A minibinder against a death-on-curing family toxin

The target was a death-on-curing family toxin from a type II toxin-antitoxin system of Actinomycetes. Its binding site was largely helical, with hydrophobic side chains lying among charged and polar ones.

Target sequence: MSSAAVIYLDASLIVEITTLTLRQNEQDDAVVRDYGLLESAAHRPRSSSFGVEHYPGLFDKAAALMQSLARNHVFVDGNKRAAWNCTATFLEVNGAPLIEPVDQDRAEAFVLDVATGSLGDIEDIATALRTFHAAG

The 78-residue starting binder: MALEEFLRYVRRRSPEYEEAARLFRRLYAALEPRFREAVGEEPSEEERRRFERELYPIMIRIFLLLFGLRGGLNRRRR

Here is the predicted structure of the unmutated complex.
Amino acid sequence: MSSAAVIYLDASLIVEITTLTLRQNEQDDAVVRDYGLLESAAHRPRSSSFGVEHYPGLFDKAAALMQSLARNHVFVDGNKRAAWNCTATFLEVNGAPLIEPVDQDRAEAFVLDVATGSLGDIEDIATALRTFHAAG
Amino acid sequence: MALEEFLRYVRRRSPEYEEAARLFRRLYAALEPRFREAVGEEPSEEERRRFERELYPIMIRIFLLLFGLRGGLNRRRR
Repeated sequence: MSSAAVIYLDASLIVEITTLTLRQNEQDDAVVRDYGLLESAAHRPRSSSFGVEHYPGLFDKAAALMQSLARNHVFVDGNKRAAWNCTATFLEVNGAPLIEPVDQDRAEAFVLDVATGSLGDIEDIATALRTFHAAG
Repeated sequence: MALEEFLRYVRRRSPEYEEAARLFRRLYAALEPRFREAVGEEPSEEERRRFERELYPIMIRIFLLLFGLRGGLNRRRR
């Protein structure tokens, strides 16, 4: 079976998702605090060294994206919400949709744990993400 | 359903239509080459209709996610 190529979110798409997220509570567009960190977050899921991907599994890639957005203060506001919504979008377009219904309190606690570093390892973040998403 | 039909659905349900339309046009453009890799550069009409039927649920779920109707985190105070 040939695998389909992974669809990655570029920096522009991450900003657009975040803007929509913020506008559900405010009318202002997302404000990027650090464009270098934005580009780094967008690239991290596909990063490699010597032809070997750092994050070979889909959920490893999703965890890397989530960690970067939740912790690195890419935006002036909305980083935790952006981390969850961008990661959920990434997984959805790659065939791993959210399992409904979503326990909102558990999701918020998870994102906070990632943001504070209480849940810091990519493997642990990926394991937690697998509990929220259908595996294809 | 064609992308245009999906976007008309979005227009009726979102005050942020222009931003949403820009996002979904980009998502569609990202997904279309993946389809062509699977079936070839010149898909039949039947193959195109199948792709659009498979794509529509993905776009709907992302729409519901981002507009707070399906497990997104959209509220500022949380």

The binder's second helix lay along target residues I7, L13, I17 and L20, its third helix met T89, E92 and V93, and its C-terminal loop reached R81 and W84. All structures and binding effects described here were computed, and none was measured in an experiment. Each step was made on, and compared with, the best design up to that point, called the template.

The first step was A20Y, in the second helix, and predicted binding was stronger. Alanine had only grazed target L20, whereas tyrosine rested against it. The larger side chain probably covered hydrophobic surface that a methyl group could hardly reach. Elsewhere, binder I58 gained contact with target E92, while binder F67 and N74 drew back from target Q24 and N74 lost a backbone hydrogen bond to target R81. Y20 entered the template.

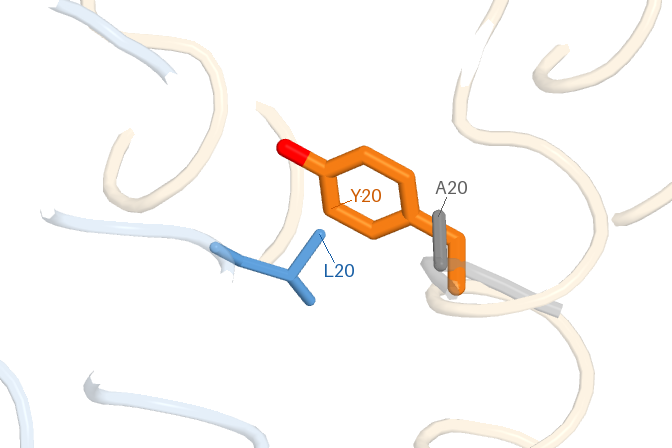
Binder A20Y beside target L20, with the old side chain in gray, the new one in orange and the target residue in blue. Dashes in these pictures mark polar contacts in a single prediction; the text goes by what most predictions agree on, which may be fewer bonds.

Y20F and R34K were made together in the second helix, and predicted binding was far weaker. Phenylalanine, which lacks the tyrosine hydroxyl, only brushed target L20. Lysine kept the arginine's contact with target I7 and added A5, while binder E16 lost its packing against target R23. Looser contact at position 20 may have been responsible. Alternatively, lysine may have been a poor replacement for an arginine that, in the starting design, hydrogen bonded to target N94 and the backbone of V93. The two effects could not be separated, and neither substitution was kept.

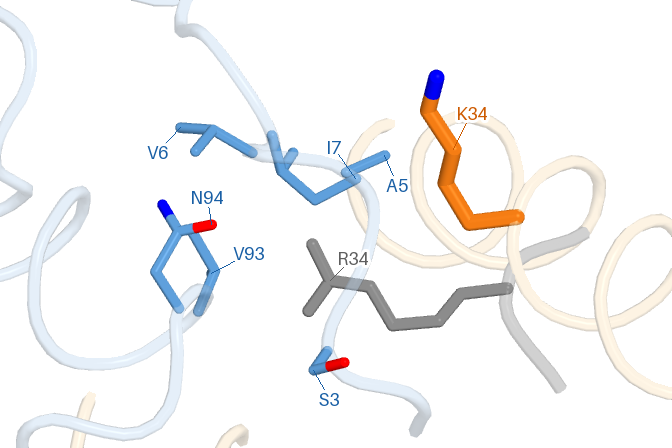
Binder R34K with target A5, I7, V93 and N94 among the surrounding residues.

The pair L55V and F67E, in the third helix, was predicted to be helpful. Neither leucine nor valine at position 55 had lasting contact with the target, and glutamate at 67 skimmed target Q24 just as phenylalanine had. The contacts did not explain the gain, and neither substitution could be credited alone. Both joined Y20 in the template.

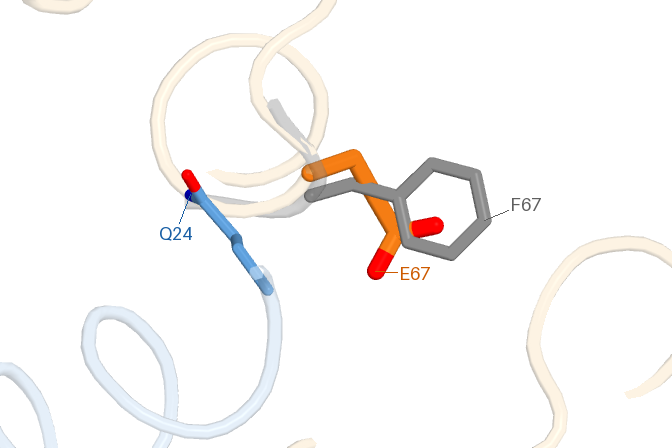
Binder F67E near target Q24.

R12E, in the first helix, left predicted binding about the same. Neither side chain engaged the target steadily, which probably explained why even a reversal of charge was tolerated. The template retained arginine.

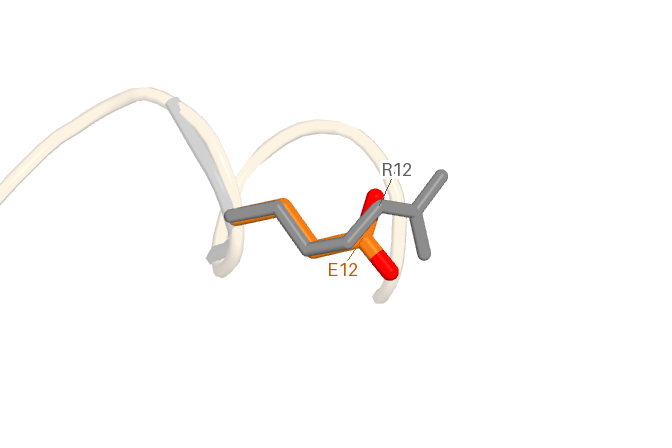
Binder R12E, with no target residue near enough to be drawn.

The next step combined E16Y, in the loop before the second helix, with I58K, in the third helix, and was predicted to be harmless. Tyrosine stayed against target R23 but gave up the glutamate's salt bridge to it and its contact with target L20. Isoleucine had touched target E92 and V93; lysine kept only E92 and hydrogen bonded to its backbone. Binder R61 and L66 also lost contact with target P97 and I17, respectively. The new interactions may have offset the losses, and the pair was not carried forward.

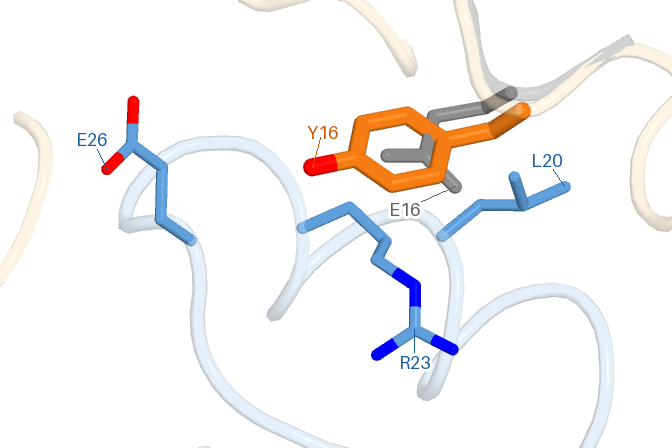
Binder E16Y with target L20, R23 and E26.

With E19S in the second helix and L73F in the C-terminal loop, predicted binding was essentially unchanged. Binder E19 had formed a salt bridge with target R23 but also sat near the like charge of target E16. Serine exchanged both for a hydrogen bond to that glutamate and stayed against target L20. Phenylalanine kept the leucine's contacts with target R81, W84, A107 and V111 and extended to K80 and E108. The patch thus had room for a ring, although the pair brought no net benefit and was set aside.

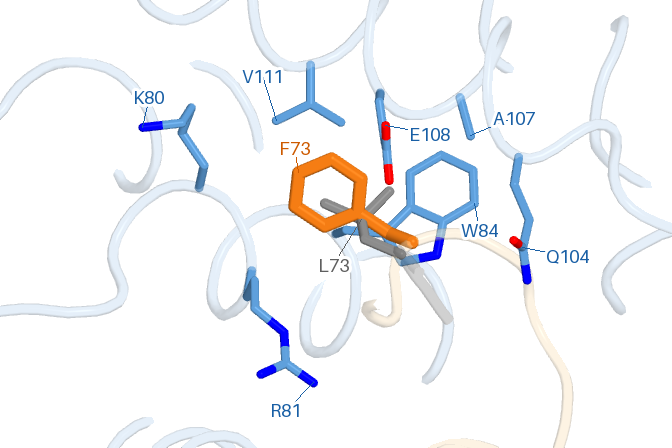
Binder L73F among target K80, R81, W84, A107, E108 and V111.

R77Y, near the C-terminus, was expected neither to help nor to hurt. The arginine's salt bridge to target D105 disappeared, and tyrosine found no steady partner. Among other shifts, binder R70 gained a salt bridge to target E92 and a hydrogen bond to the backbone of L98. Either these compensated, or an ion pair so close to the chain end was worth little. The template stayed as it was.

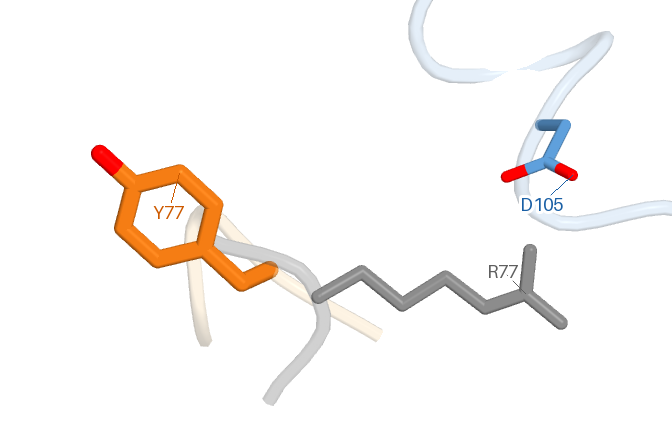
Binder R77Y and target D105.

Shortening a second-helix side chain with R22A was predicted to be harmless. Although this arginine had formed a salt bridge with target E16 in the starting design, it made only glancing contact in the template, as did alanine, so there was apparently little to lose. Binder R34 gained a hydrogen bond to target N94. The substitution was not retained.

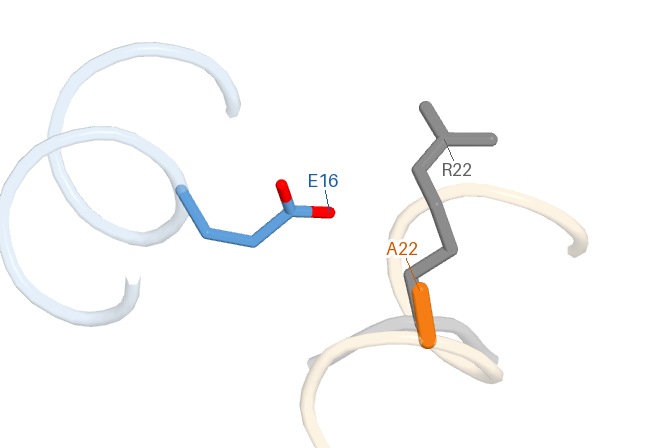
Binder R22A near target E16.

L73I, in the C-terminal loop, made no appreciable difference to predicted binding. Like leucine, isoleucine lay against target R81, W84, A107 and V111, and it also reached E108. Together with the earlier phenylalanine variant, this suggested that the patch accepted hydrophobic side chains of several shapes. Leucine remained in the template.

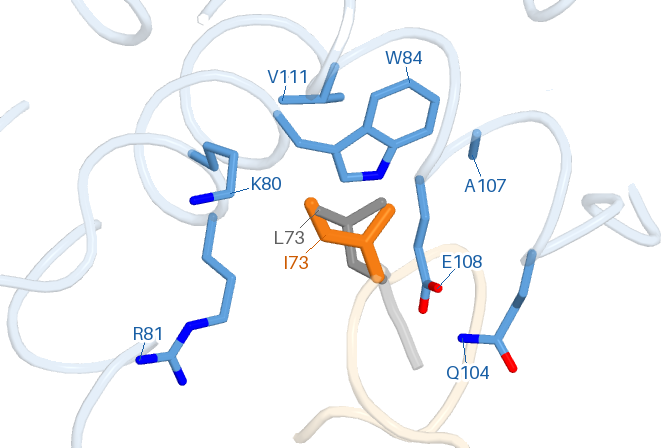
Binder L73I among target R81, W84, A107, E108 and V111.

The binder loop substitution E16D was predicted to be neutral. Aspartate, shorter by one methylene group, no longer reached target L20 but preserved both the packing and the salt bridge with target R23. Either acid seemed able to serve that arginine, and the template kept glutamate.

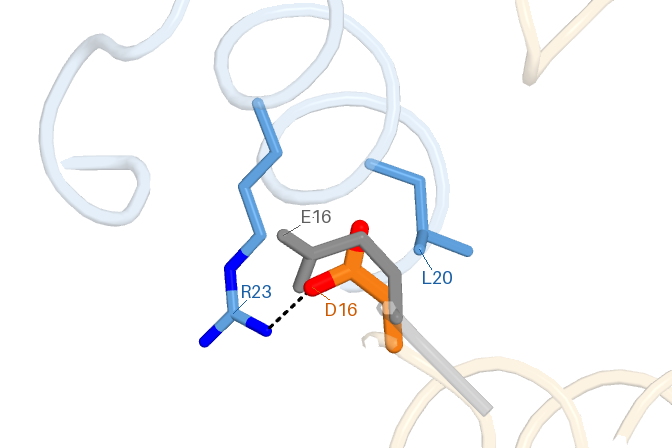
Binder E16D with target L20 and R23.

After L31Y, in the second helix, predicted binding was much as before. Leucine had rested on target I7; tyrosine did so too, while also touching V93 and hydrogen bonding to its backbone. Binder R70 gained polar contacts with target E92 and L98, but binder R61 left target P97 and binder L66 lost its backbone hydrogen bond to target Q24. Local gains may have been cancelled by such adjustments, and the tyrosine was not adopted.

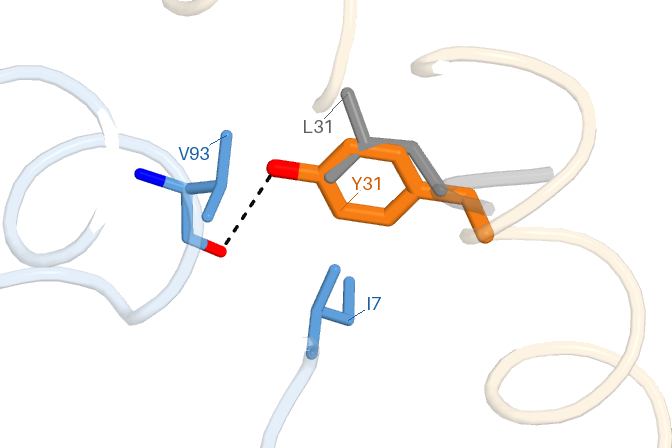
Binder L31Y beside target I7 and V93.

E19A, also in the second helix, was predicted to be harmless. Alanine maintained contact with target L20 while shedding both the attraction to target R23 and the repulsion from target E16. As in the serine variant, removing a charge caught between opposite neighbours plausibly cost about as much as it saved. The template was unchanged.

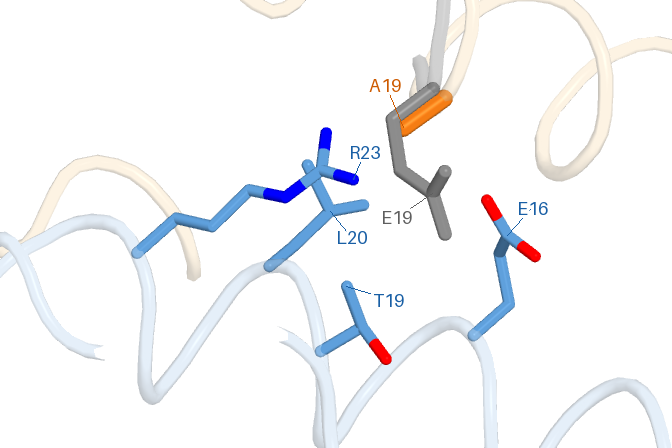
Binder E19A with target E16, T19, L20 and R23.

E16D was then paired with R70L, in the C-terminal loop, and predicted binding stayed about level. Aspartate again held target R23 and released L20. Leucine lay against target E100 but could not reproduce the arginine's salt bridge, and the backbones of binder G71 and G72 lost their hydrogen bonds to target W84 and Q104. Since E16D alone had been neutral, R70L also appeared to cost little. Neither was carried forward.

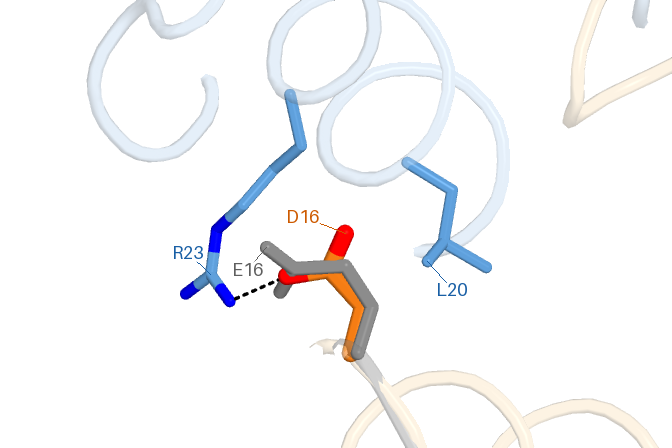
Binder E16D alongside target L20 and R23.

P33E, in the second helix, was expected to help. Neither residue made steady contact with the target, but the adjacent binder R34 gained a hydrogen bond to target N94. That bond had also appeared with R22A, without benefit, so it was unlikely to be the whole explanation. Proline lacks the amide hydrogen needed for regular helical bonding, and its replacement may have steadied the helix that presented R34. E33 became part of the template.

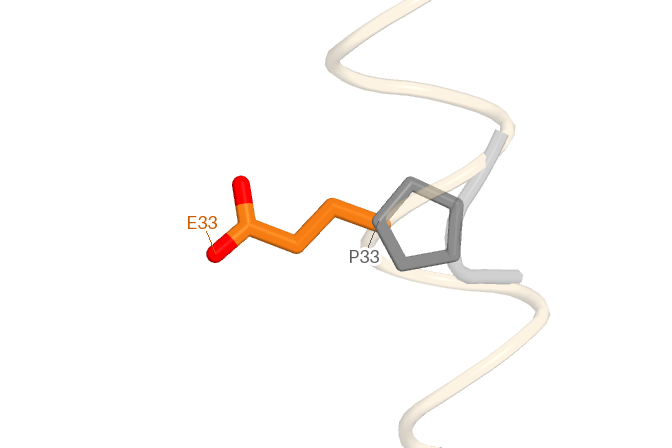
Binder P33E, with no target residue within drawing distance.

G68L, just beyond the third helix, had little effect on predicted binding. Leucine settled against target Q24, which glycine had scarcely reached, and binder E67 gained a hydrogen bond to the same glutamine. However, binder L66 lost its backbone hydrogen bond there, and binder L73 lost contact with target R81. The added side chain seemed merely to trade interactions, and glycine was kept.

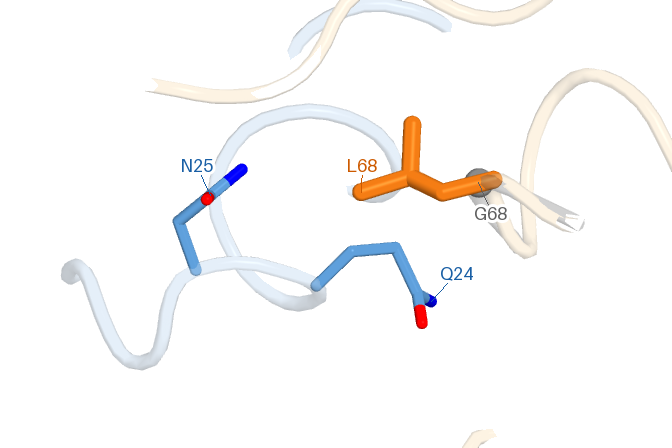
Binder G68L next to target Q24 and N25.

R22Y in the second helix, together with R78N at the C-terminus, was predicted to be neutral. Where arginine had hardly met target E16, tyrosine leaned on it and hydrogen bonded to target S12. Position 78 had no stable partner before or after. The binder's C-terminal loop gained contacts with target N85 and Q24, but binder L23, L27 and L65 lost interactions with target E16, L13 and N85, respectively. These changes may have balanced, and the pair was not adopted.

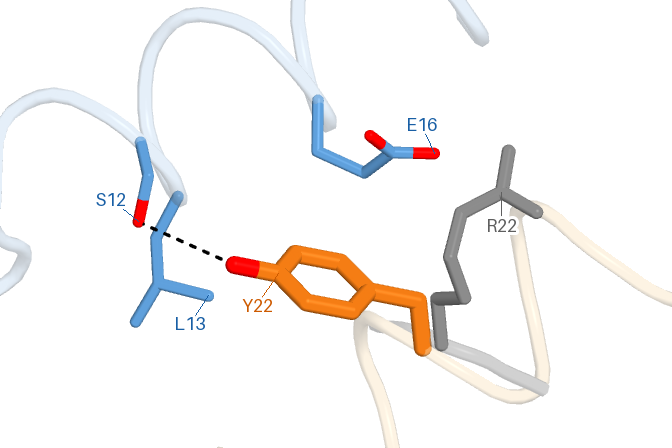
Binder R22Y with target S12, L13 and E16.

The best design overall carried A20Y, P33E, L55V and F67E, and its predicted binding was far stronger than that of the starting binder. Its interface was modelled with confidence.

Final sequence: MALEEFLRYVRRRSPEYEEYARLFRRLYAALEERFREAVGEEPSEEERRRFEREVYPIMIRIFLLLEGLRGGLNRRRR

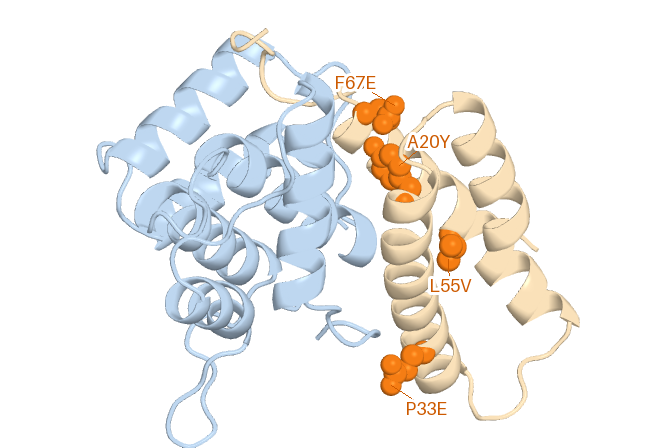
The final complex, with the target in pale blue, the binder in pale orange and the side chains that differ from the start as orange spheres.

For this target, the predictions favored hydrophobic coverage bordered by polar contacts. On the binder's second helix, tyrosine at position 20 covered target L20, while L23, L27 and L31 met target I17, L13 and I7. Binder R26 paired with target D10, and binder R34 hydrogen bonded to target N94 and the backbones of A5 and V93. On the third helix, the aliphatic I58, I62, L65 and L66 covered the target surface from N85 to V93, with binder R61 pairing with target E92. Many of these positions were never varied, so their importance was inferred from modelled contacts alone. In the loop, a sizeable hydrophobic residue at 73 suited the patch around target W84.

The predictions also favored glutamate over proline at binder position 33, and V55 with E67 as a pair, although none of these made substantial contact. Charges at binder positions 12, 16, 19, 22, 70 and 77 appeared replaceable, and extra contacts from larger side chains at 31 and 68 brought no net gain. The change to avoid was the joint replacement of Y20 by phenylalanine and R34 by lysine, which looked chemically conservative but was predicted to be very harmful.